Fitting an antibody to the mixed surface of ribosomal protein uL24

This site asks a binder to handle two kinds of chemistry at once. Its strands expose leucine, valine and methionine side chains, which suit a nonpolar cover, but acidic and basic residues lie close by, and these are costly to bury without a polar partner. The target is uL24, a protein of the bacterial large ribosomal subunit, and the binder is an antibody Fv. All structures here are computed, and every outcome comes from comparing predicted interfaces, with nothing measured.

Target sequence: MKKIKIKKDDQVLVIAGKDKGKKGNVIRVITSKNQAVVEGVNISTRHIKARPGVSQTGIVKGESPIHISNLLLVDPETGKSGRAYKKKLEDGSKVRMVKSGRR

Starting heavy and light chains: VH: QVQLQQPGAELVKPGASVKLSCKASGYTFTDYFMHWVKQRPGRGLEWIGRIYPGDGNTKYNEKFKSKATLTVDKPSSTAYMQLSSLTSEDSAVYYCARKIYSLGYGLDYWGQGTTVTVSS VL: QAVVTQESALTTSPGETVTLTCRSSTGAVTNGYLANWVQEKPDHLFTGLIGGTSKRVPGVPARFSGSLIGNKAALTITGAQTEDEAIYFCALLHDGLWVFGGGTKLTVL

This is the structural model for those sequences.
């Protein structure tokens, strides 16, 4: 299992697929599948059929998971997007940085 | 040990400009944002802007865009803020403060501030 | 544009737990606001306490903690001490622009 560098509440940029160019906040990470759920991204529609015991039916929309390979981390202070990497500081702590690859 | 060294005071005339310095030591200058903050009595703190010395990227509070210009000199590890067209409203204490370029820590080290007095 | 609001003053006693709050006019404060907490003591002695909502600056006493409570950022001092009497500022990030709150004067009696 690959180490995921995207975390809940990160701002990310979608770089492929129907939502290319969108930015959104990570709602949750699904580590076992290298996926994340991103607010406003990969909206899908499900039809929930009427059945005994089902209180909600009809067409329901929600964010579906998207693979992390389709996401870049956005630095909220600069607005730049790129791959995340970790940098060790002078006090020994590690912080996530955004590789400068965009203007 | 991390230090941000600022001059204690600047006395300037209305209409003039002043260039405030903030000399950083004890850390890698290009790894941290340098922020500038204004303090007037009873007015709290006002964020002026910040510069990333690594690439010179700046952001300004809209209120200060025509007042302040942020620059750095990497060889001397010194950040500068030039204030232009000074008025009595610019009399204040001005701080530099660093913040890691990342999603990490906050504004951890502050300079002692430079008191700017605009004489009438 | 954005306004960041803090209590103007709070009073506590040594050993008590006190919570300072920081709200934004633009909406509920999330981790993306990267809430910062800074302490000011006389004369103009500023010390960073918390960044990124909850990350304590190295060397800051463990009694200081940062969190989100309801729609606000919060600084909690668990077991306040007399030396904690100070002015506390928060700062919140709004689309790359930092906004400071007005500061909370904490009195410890």
């Amino acid at each position: 299992m690959k180490k995921i560098k995207i975390k809940k509440d990160d701002q990310v940029l979608v770089i492929a697929g129907k939502d290319k160019g969108k930015k959104g906040n990570v709602i949750r990470v699904i580590t076992s599948k290298n996926q994340a759920v991103v607010e406003g991204v990969n909206i899908s529609t499900r039809h929930i059929k009427a059945r005994p015991g089902v209180s909600q039916t009809g067409i329901v929309k929600g964010e579906s998971p998207i693979h992390i390979s389709n996401l870049l981390l956005v630095d909220p202070e600069t607005g730049k997007s790129g791959r995340a990497y970790k940098k060790k500081l002078e006090d020994g702590s590690k912080v996530r940085m955004v590789k400068s690859g965009r203007r | 040990q991390v230090q941000l060294q600022q001059p204690g005071a600047e006395l300037v005339k209305p209409g003039a400009s002043v260039k405030l310095s903030c000399k950083a030591s004890g850390y890698t200058f290009t790894d941290y944002f340098m922020h500038w903050v204004k303090q007037r009595p009873g007015r709290g703190l006002e964020w002026i802007g910040r510069i990333y010395p690594g690439d010179g990227n700046t952001k300004y509070n809209e209120k200060f865009k025509s007042k302040a210009t942020l620059t750095v000199d990497k060889p001397s590890s010194t950040a500068y803020m030039q204030l232009s067209s000074l008025t009595s409203e610019d009399s204040a204490v001005y701080y530099c403060a660093r913040k890691i370029y990342s999603l990490g820590y906050g504004l951890d080290y502050w300079g002692q501030g430079t008191t700017v007095t605009v004489s009438s | 544009q954005a306004v960041v609001t803090q209590e103007s003053a709070l009073t506590t006693s040594p050993g008590e737990t006190v919570t300072l709050t920081c709200r934004s006019s633009t909406g509920a404060v999330t981790n993306g606001y990267l809430a910062n907490w800074v302490q000011e003591k006389p004369d103009h002695l500023f010390t960073g306490l918390i960044g990124g909502t909850s990350k304590r600056v190295p060397g800051v006493p463990a009694r200081f903690s940062g969190s989100l409570i309801g729609n606000k950022a919060a600084l909690t001092i668990t077991g306040a001490q007399t030396e904690d009497e100070a002015i506390y500022f928060c700062a919140l990030l709004h689309d790359g622009l930092w906004v400071f709150g007005g500061g909370t004067k904490l009195t410890v009696l």

Numbering runs sequentially along each chain and follows no antibody scheme. Binder residues are marked heavy or light.

In the starting model, heavy CDR3 lies across target L73, L89, V95 and M97. The target loop holding P76, E77 and T78 meets both chains, with heavy R50, heavy K99 and light W98 supplying polar partners for E77. Elsewhere, heavy D31 pairs with target K87, heavy D55 with target K80, and light N31 hydrogen-bonds to target D9. This design is the current lead as the trials begin.

Trial 1 combines heavy Y32N with light L93F, and computed binding goes down. Heavy Y32, in CDR1, only grazes target L89 and E90, while light L93, in CDR3, rests against target P76 and E77. The variant has no reliable pose, so its contacts cannot be read. Phenylalanine may crowd the target loop, or the lost tyrosine ring may matter more than its faint contact suggests.

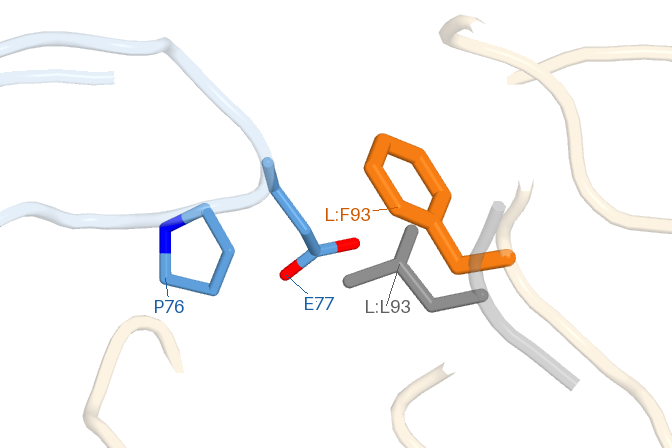
Light L93F beside target P76 and E77, with the old side chain in gray, the new one in orange and target residues in blue. Each close-up shows one of several predicted models, with close polar atoms joined by dashes; the text follows the consensus of the predictions, so the two can differ.

Trial 2, heavy Y32K with light L34V, is predicted to bind worse. Lysine could in principle pair with target E90, but it gives up the ring beside target L89. Valine shortens the light CDR1 side chain that leans on target P76. Either loss of nonpolar surface could contribute, though the model places this variant too uncertainly to tell.

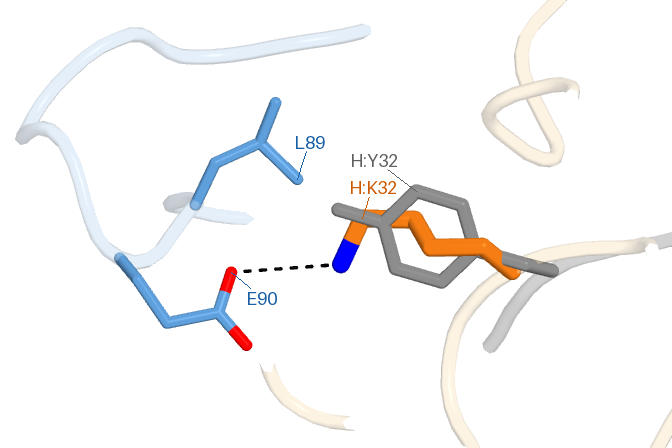
Heavy Y32K near target L89 and E90.

In trial 3, heavy D55G and light L93T send computed binding sharply down. Glycine removes the heavy CDR2 carboxylate that pairs with target K80, and threonine puts a smaller, polar group where leucine meets target P76 and E77. No dependable pose emerges. Both replacements of light L93 coincide with a decline, which hints that leucine fits here, although neither is made alone.

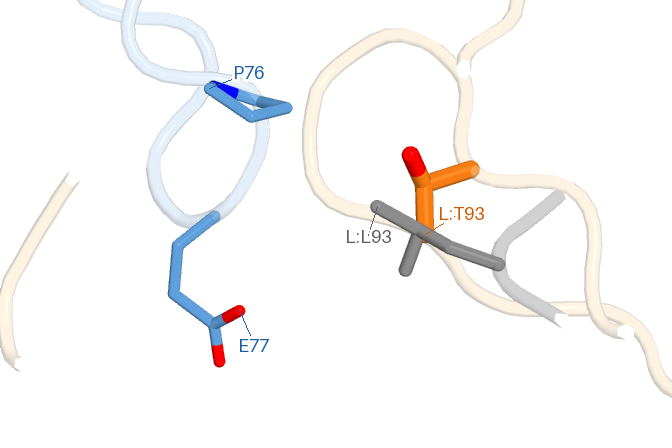
Light L93T next to target P76 and E77.

Trial 4 makes the single swap heavy T28R, and computed binding holds about level. In heavy CDR1, threonine hydrogen-bonds to target E90 through both its side chain and its backbone. Arginine keeps the backbone bond, forms no salt bridge with E90, and brings its positive charge close to target K87. The threonine hydroxyl seems dispensable, and the current lead stays as it is.

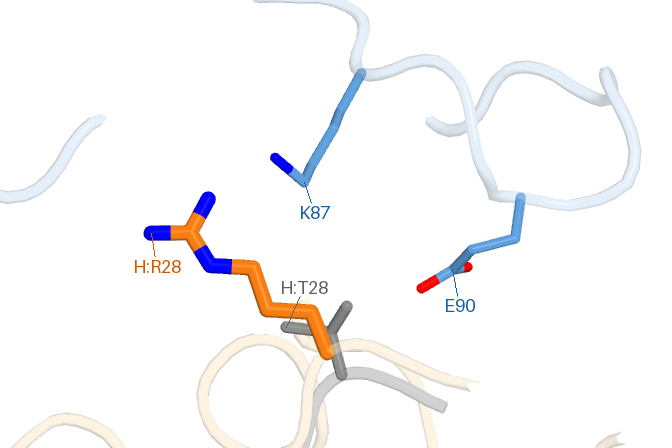
Heavy T28R with target K87 and E90.

Light L34F, in trial 5, leaves computed binding essentially unchanged. The phenylalanine sits against target P76 as the leucine does, a reasonable match because proline offers a nonpolar ring. Elsewhere, heavy T28 loses its hydrogen bonds to target E90. The larger side chain is accommodated without a net gain in this setting, and the swap is not kept.

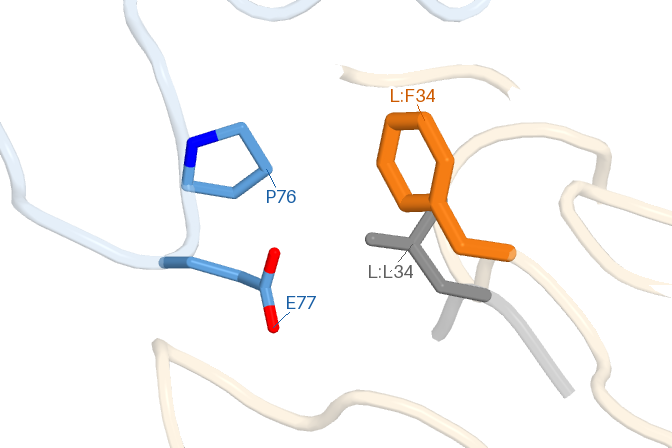
Light L34F beside target P76 and E77.

Trial 6 introduces light N31Y, which is predicted to bind about as well as the current lead. The asparagine in light CDR1 both touches target D9 and hydrogen-bonds to it. Tyrosine retains the contact without the bond. Either that bond is worth little or the broader ring makes up for it.

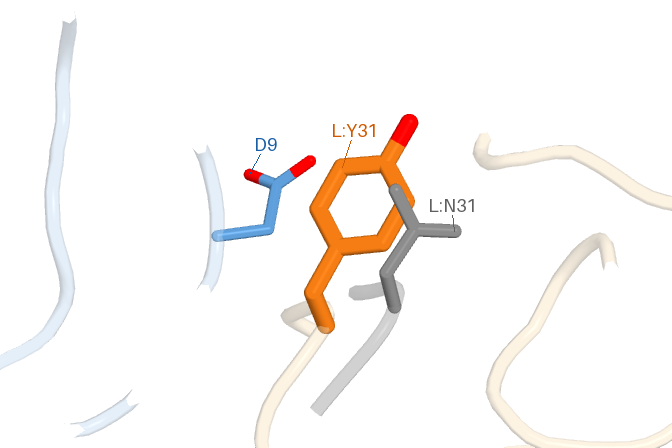
Light N31Y at target D9.

Trial 7 brings together heavy T28Y, heavy Y101F and light P58Y, with little change in computed binding. Heavy Y28 keeps the backbone bond to target E90 and lies against that residue in place of the side-chain bond. In heavy CDR3, F101 stays on target M97 but leaves T78. Light Y58, in CDR2, meets target D91 as the proline does.

Meanwhile heavy S102 gains a hydrogen bond to the backbone of target R96, and heavy D55 loses its salt bridge to target K80. Since that loss comes with no overall decline, the bridge alone may not explain the drop in trial 3.

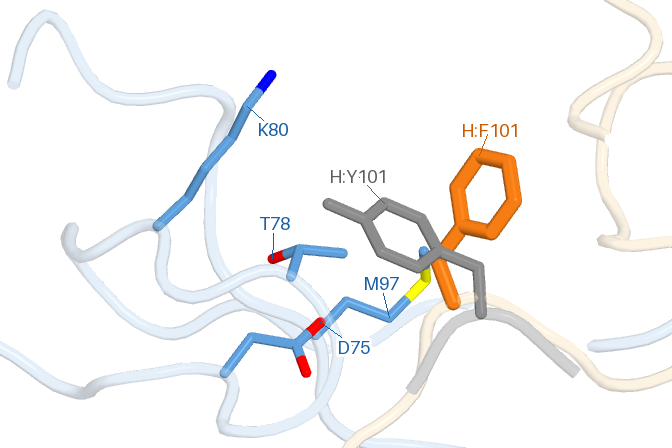
Heavy Y101F among target D75, T78, K80 and M97.

With heavy R50S, Y101H and Y105F in trial 8, computed binding again stays about where it is. Serine at heavy 50, in CDR2, gives up the arginine's hydrogen bond to the backbone of target E77. Heavy H101 trades contact with target T78 for a hydrogen bond to D75 while remaining on M97. Heavy F105, lacking a hydroxyl, loses the bond to target S93 but still covers L89 and S93 and now reaches V95. The bonds from heavy T28 to target E90 also disappear. Gains and losses may cancel, and the starting design remains the current lead.

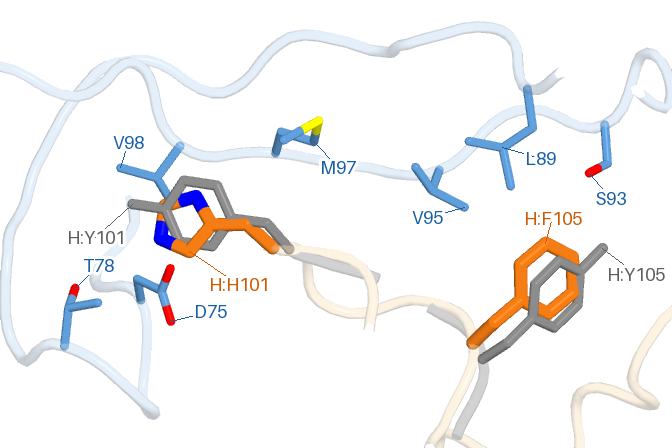
Heavy Y101H and Y105F with target D75, T78, L89, S93, V95 and M97.

Trial 9 pairs heavy S102D with light W98Y and is predicted to bind worse. Heavy S102 lies against target V95 and M97, nonpolar neighbours that offer little to a carboxylate. Light W98, in CDR3, both flanks target E77 and hydrogen-bonds to it, and a tyrosine would hold its donor in a different place. Both explanations are plausible, but the predicted arrangement is too uncertain to check them.

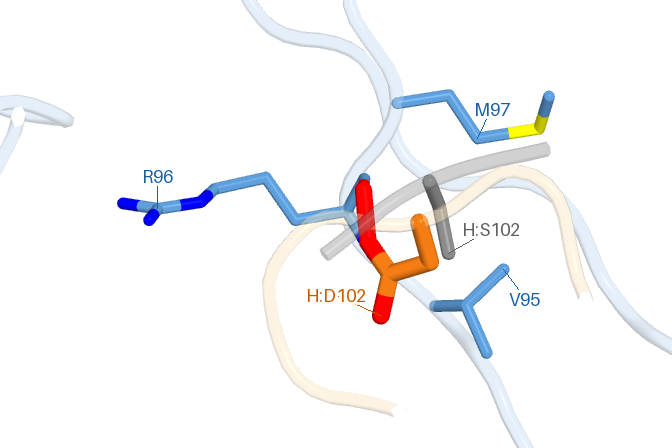
Heavy S102D near target V95, R96 and M97.

Computed binding goes down with heavy K99T and light G96Y in trial 10. Heavy K99, at the base of CDR3, lies along target E77 and forms a salt bridge with it, which short, neutral threonine cannot do. Light G96 only brushes target P76 and E77, so tyrosine adds considerable bulk beside that loop. The model finds no convincing placement, and the two effects cannot be separated.

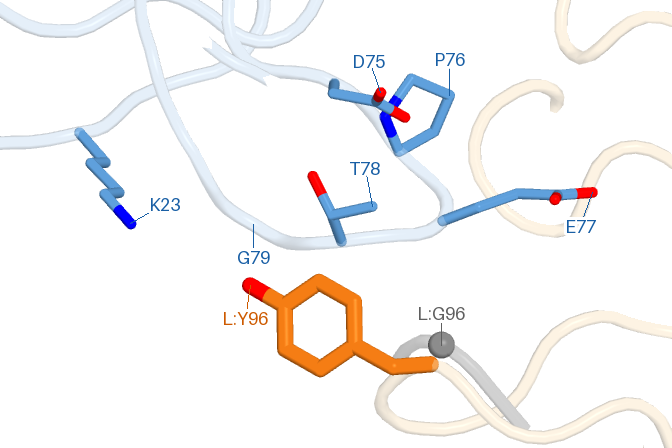
Light G96Y beside the target stretch from D75 to G79, with target K23 also drawn.

Trial 11 takes heavy K99T together with light H94F and W98L, and this variant is predicted to bind worse. Light H94 has no lasting target contact to lose. The other swaps remove the lysine charge and the tryptophan hydrogen bond from around target E77. The new pose is unreliable, but trials 9 through 11 all disturb partners of this glutamate and all decline, suggesting that it needs polar support.

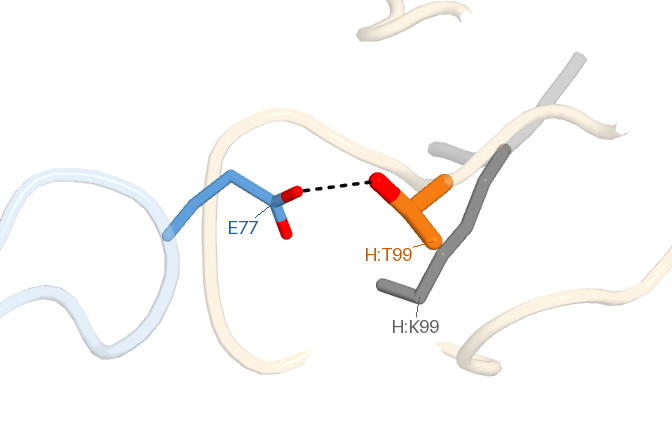
Heavy K99T at target E77.

In trial 12, heavy Y101N, heavy L103M and light G96R make computed binding go up. Heavy N101 remains against target M97 and lets go of T78, while heavy M103 covers target L73 and P76 as leucine does. The clearest difference is at light 96, where arginine extends along target E77, T78 and G79, a stretch the glycine hardly reaches. A flexible, positive side chain plausibly suits this acidic loop, though no salt bridge from it appears and its share of the gain is not isolated. All three swaps carry forward in the current lead.

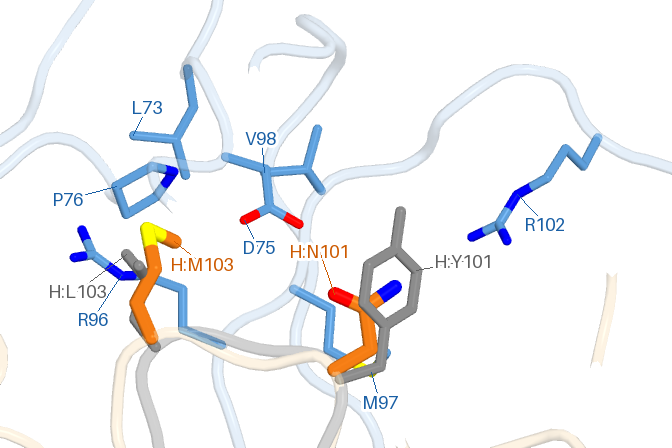
Heavy L103M and Y101N with target L73, D75, P76, R96, M97, V98 and R102.

Trial 13 adds light N31R, and computed binding scarcely moves. In the current lead, the asparagine touches target D9 without a hydrogen bond. Arginine keeps that contact and adds a salt bridge, yet the design gains nothing clear, perhaps because water competes well for these charges. As in trial 6, the kind of side chain at light 31 seems to matter little.

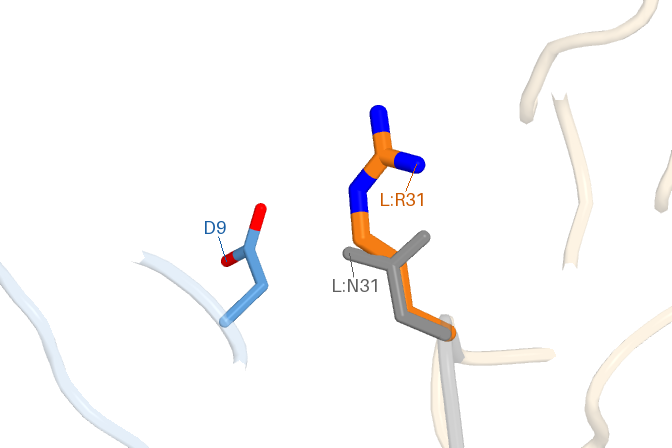
Light N31R at target D9, with the old binder laid onto the new pose.

Heavy Y52Q and N101V, in trial 14, are predicted to bind much as the current lead does. The tyrosine in heavy CDR2 has no persistent target contact, and glutamine only skims target T78. Valine takes over the asparagine's contact with target M97, with no evident reward for being nonpolar. Neither swap is retained.

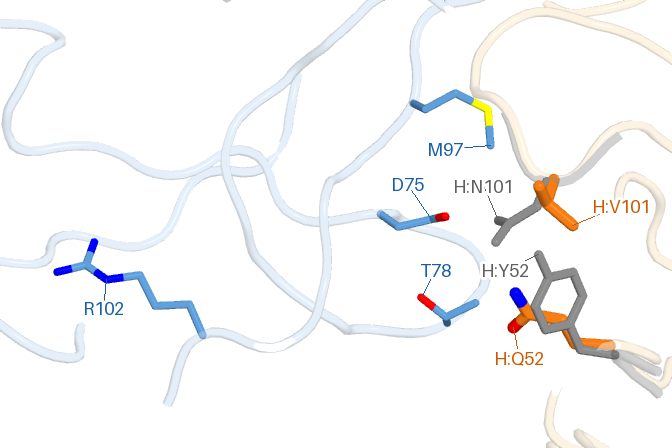
Heavy N101V and Y52Q near target D75, T78, M97 and R102.

Trial 15 tries heavy N101P alone, and computed binding is steady. Proline also rests on target M97, and an unfavorable approach between the negative charges of heavy D31 and target E90 disappears without clear benefit. Because even proline is tolerated, the asparagine's amide is unlikely to be the source of the gain in trial 12. The current lead keeps N101.

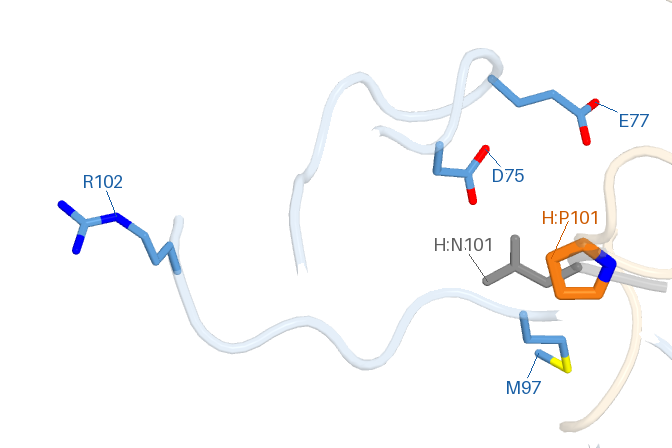
Heavy N101P with target D75, E77, M97 and R102.

Trial 16 returns to light L34F, and the design is predicted to bind better. In the current lead, the leucine makes only marginal contact with target P76, whereas phenylalanine settles against it. Heavy S102 now reaches P76 too, heavy F33 meets target R102, and the backbone of heavy I100 hydrogen-bonds to that arginine. Light L93 loses contact with target E77.

This same swap is neutral in trial 5, where leucine already sits against the proline. The swaps from trial 12 appear to open room that the larger ring can fill. Light F34 joins the current lead.

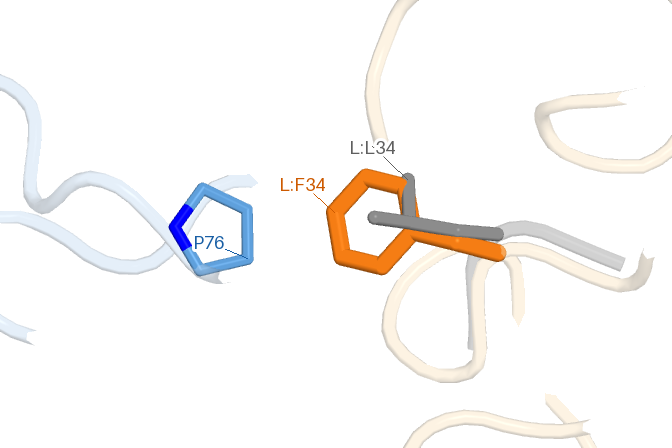
Light L34F against target P76.

Trial 17 combines heavy Y32W with light T30N, and computed binding goes up. Tryptophan makes real contact with target L89, which tyrosine only grazes, and its broad ring is a natural cover for leucine. In light CDR1, asparagine likewise turns a glancing approach to target D9 into closer contact.

The surroundings shift as well. Heavy R50 gains a salt bridge to target E77 as heavy K99 loses its own, heavy S102 moves against E77, and heavy Y105 hydrogen-bonds to target D91. Heavy F33 leaves target T78, and heavy D31 is no longer close to the like charge of target E90. The gain belongs to the pair, and both swaps are kept.

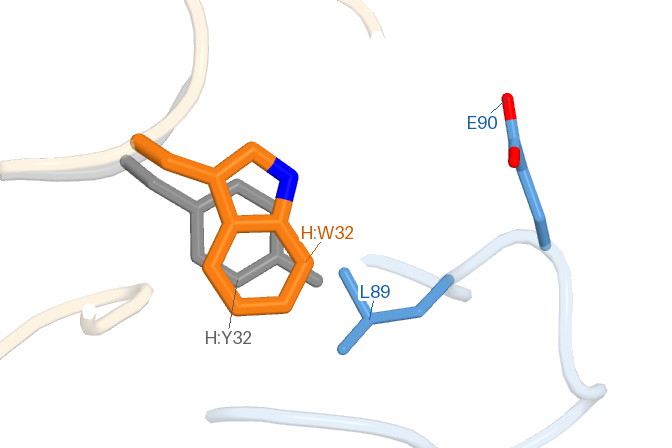
Heavy Y32W beside target L89 and E90.

The design from trial 17 is the best overall, with a confidently modelled interface and computed binding far above the start. It carries heavy Y32W, Y101N and L103M, and light T30N, L34F and G96R.

Final heavy and light chains: VH: QVQLQQPGAELVKPGASVKLSCKASGYTFTDWFMHWVKQRPGRGLEWIGRIYPGDGNTKYNEKFKSKATLTVDKPSSTAYMQLSSLTSEDSAVYYCARKINSMGYGLDYWGQGTTVTVSS VL: QAVVTQESALTTSPGETVTLTCRSSTGAVNNGYFANWVQEKPDHLFTGLIGGTSKRVPGVPARFSGSLIGNKAALTITGAQTEDEAIYFCALLHDRLWVFGGGTKLTVL

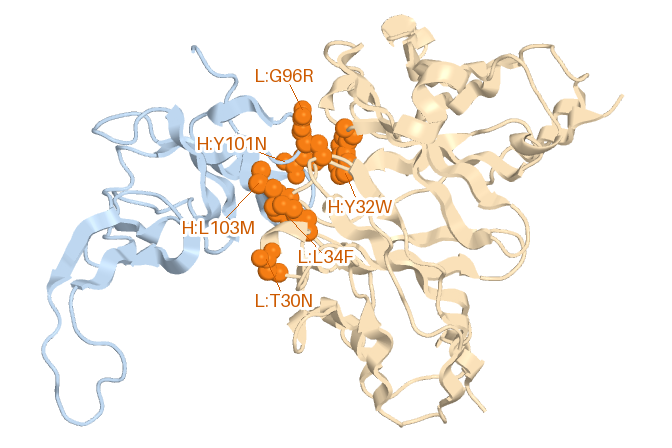
The whole final complex, with the target in pale blue, the binder in pale orange and side chains that differ from the start as orange spheres.

The predictions favor a binder that surrounds the target loop from P76 to T78. Target P76 takes nonpolar partners, here light F34, light L93 and heavy M103, with the benefit of the phenylalanine depending on its neighbours. Target E77 takes a positive charge and hydrogen-bond donors, finally supplied by heavy R50 and S102, with heavy F33 alongside. Long, flexible light R96 follows the loop and bonds to the backbone of target T78.

On the strands, the predictions favor aromatic and aliphatic cover: heavy W32, I100 and Y105 over target L89, heavy I100 over V95, and heavy M103 over L73 and M97. Heavy D31 keeps its pairing with target K87. Heavy 101 accepts varied side chains, and changing the polar contacts at heavy 28 or light 31 brings no computed gain.

The changes to avoid are less certain, because each comes with another swap. The predictions disfavor designs that replace the ring at heavy 32 with asparagine or lysine, shrink light 34, replace light L93, put an acid at heavy 102, or take heavy K99 or light W98 away from target E77.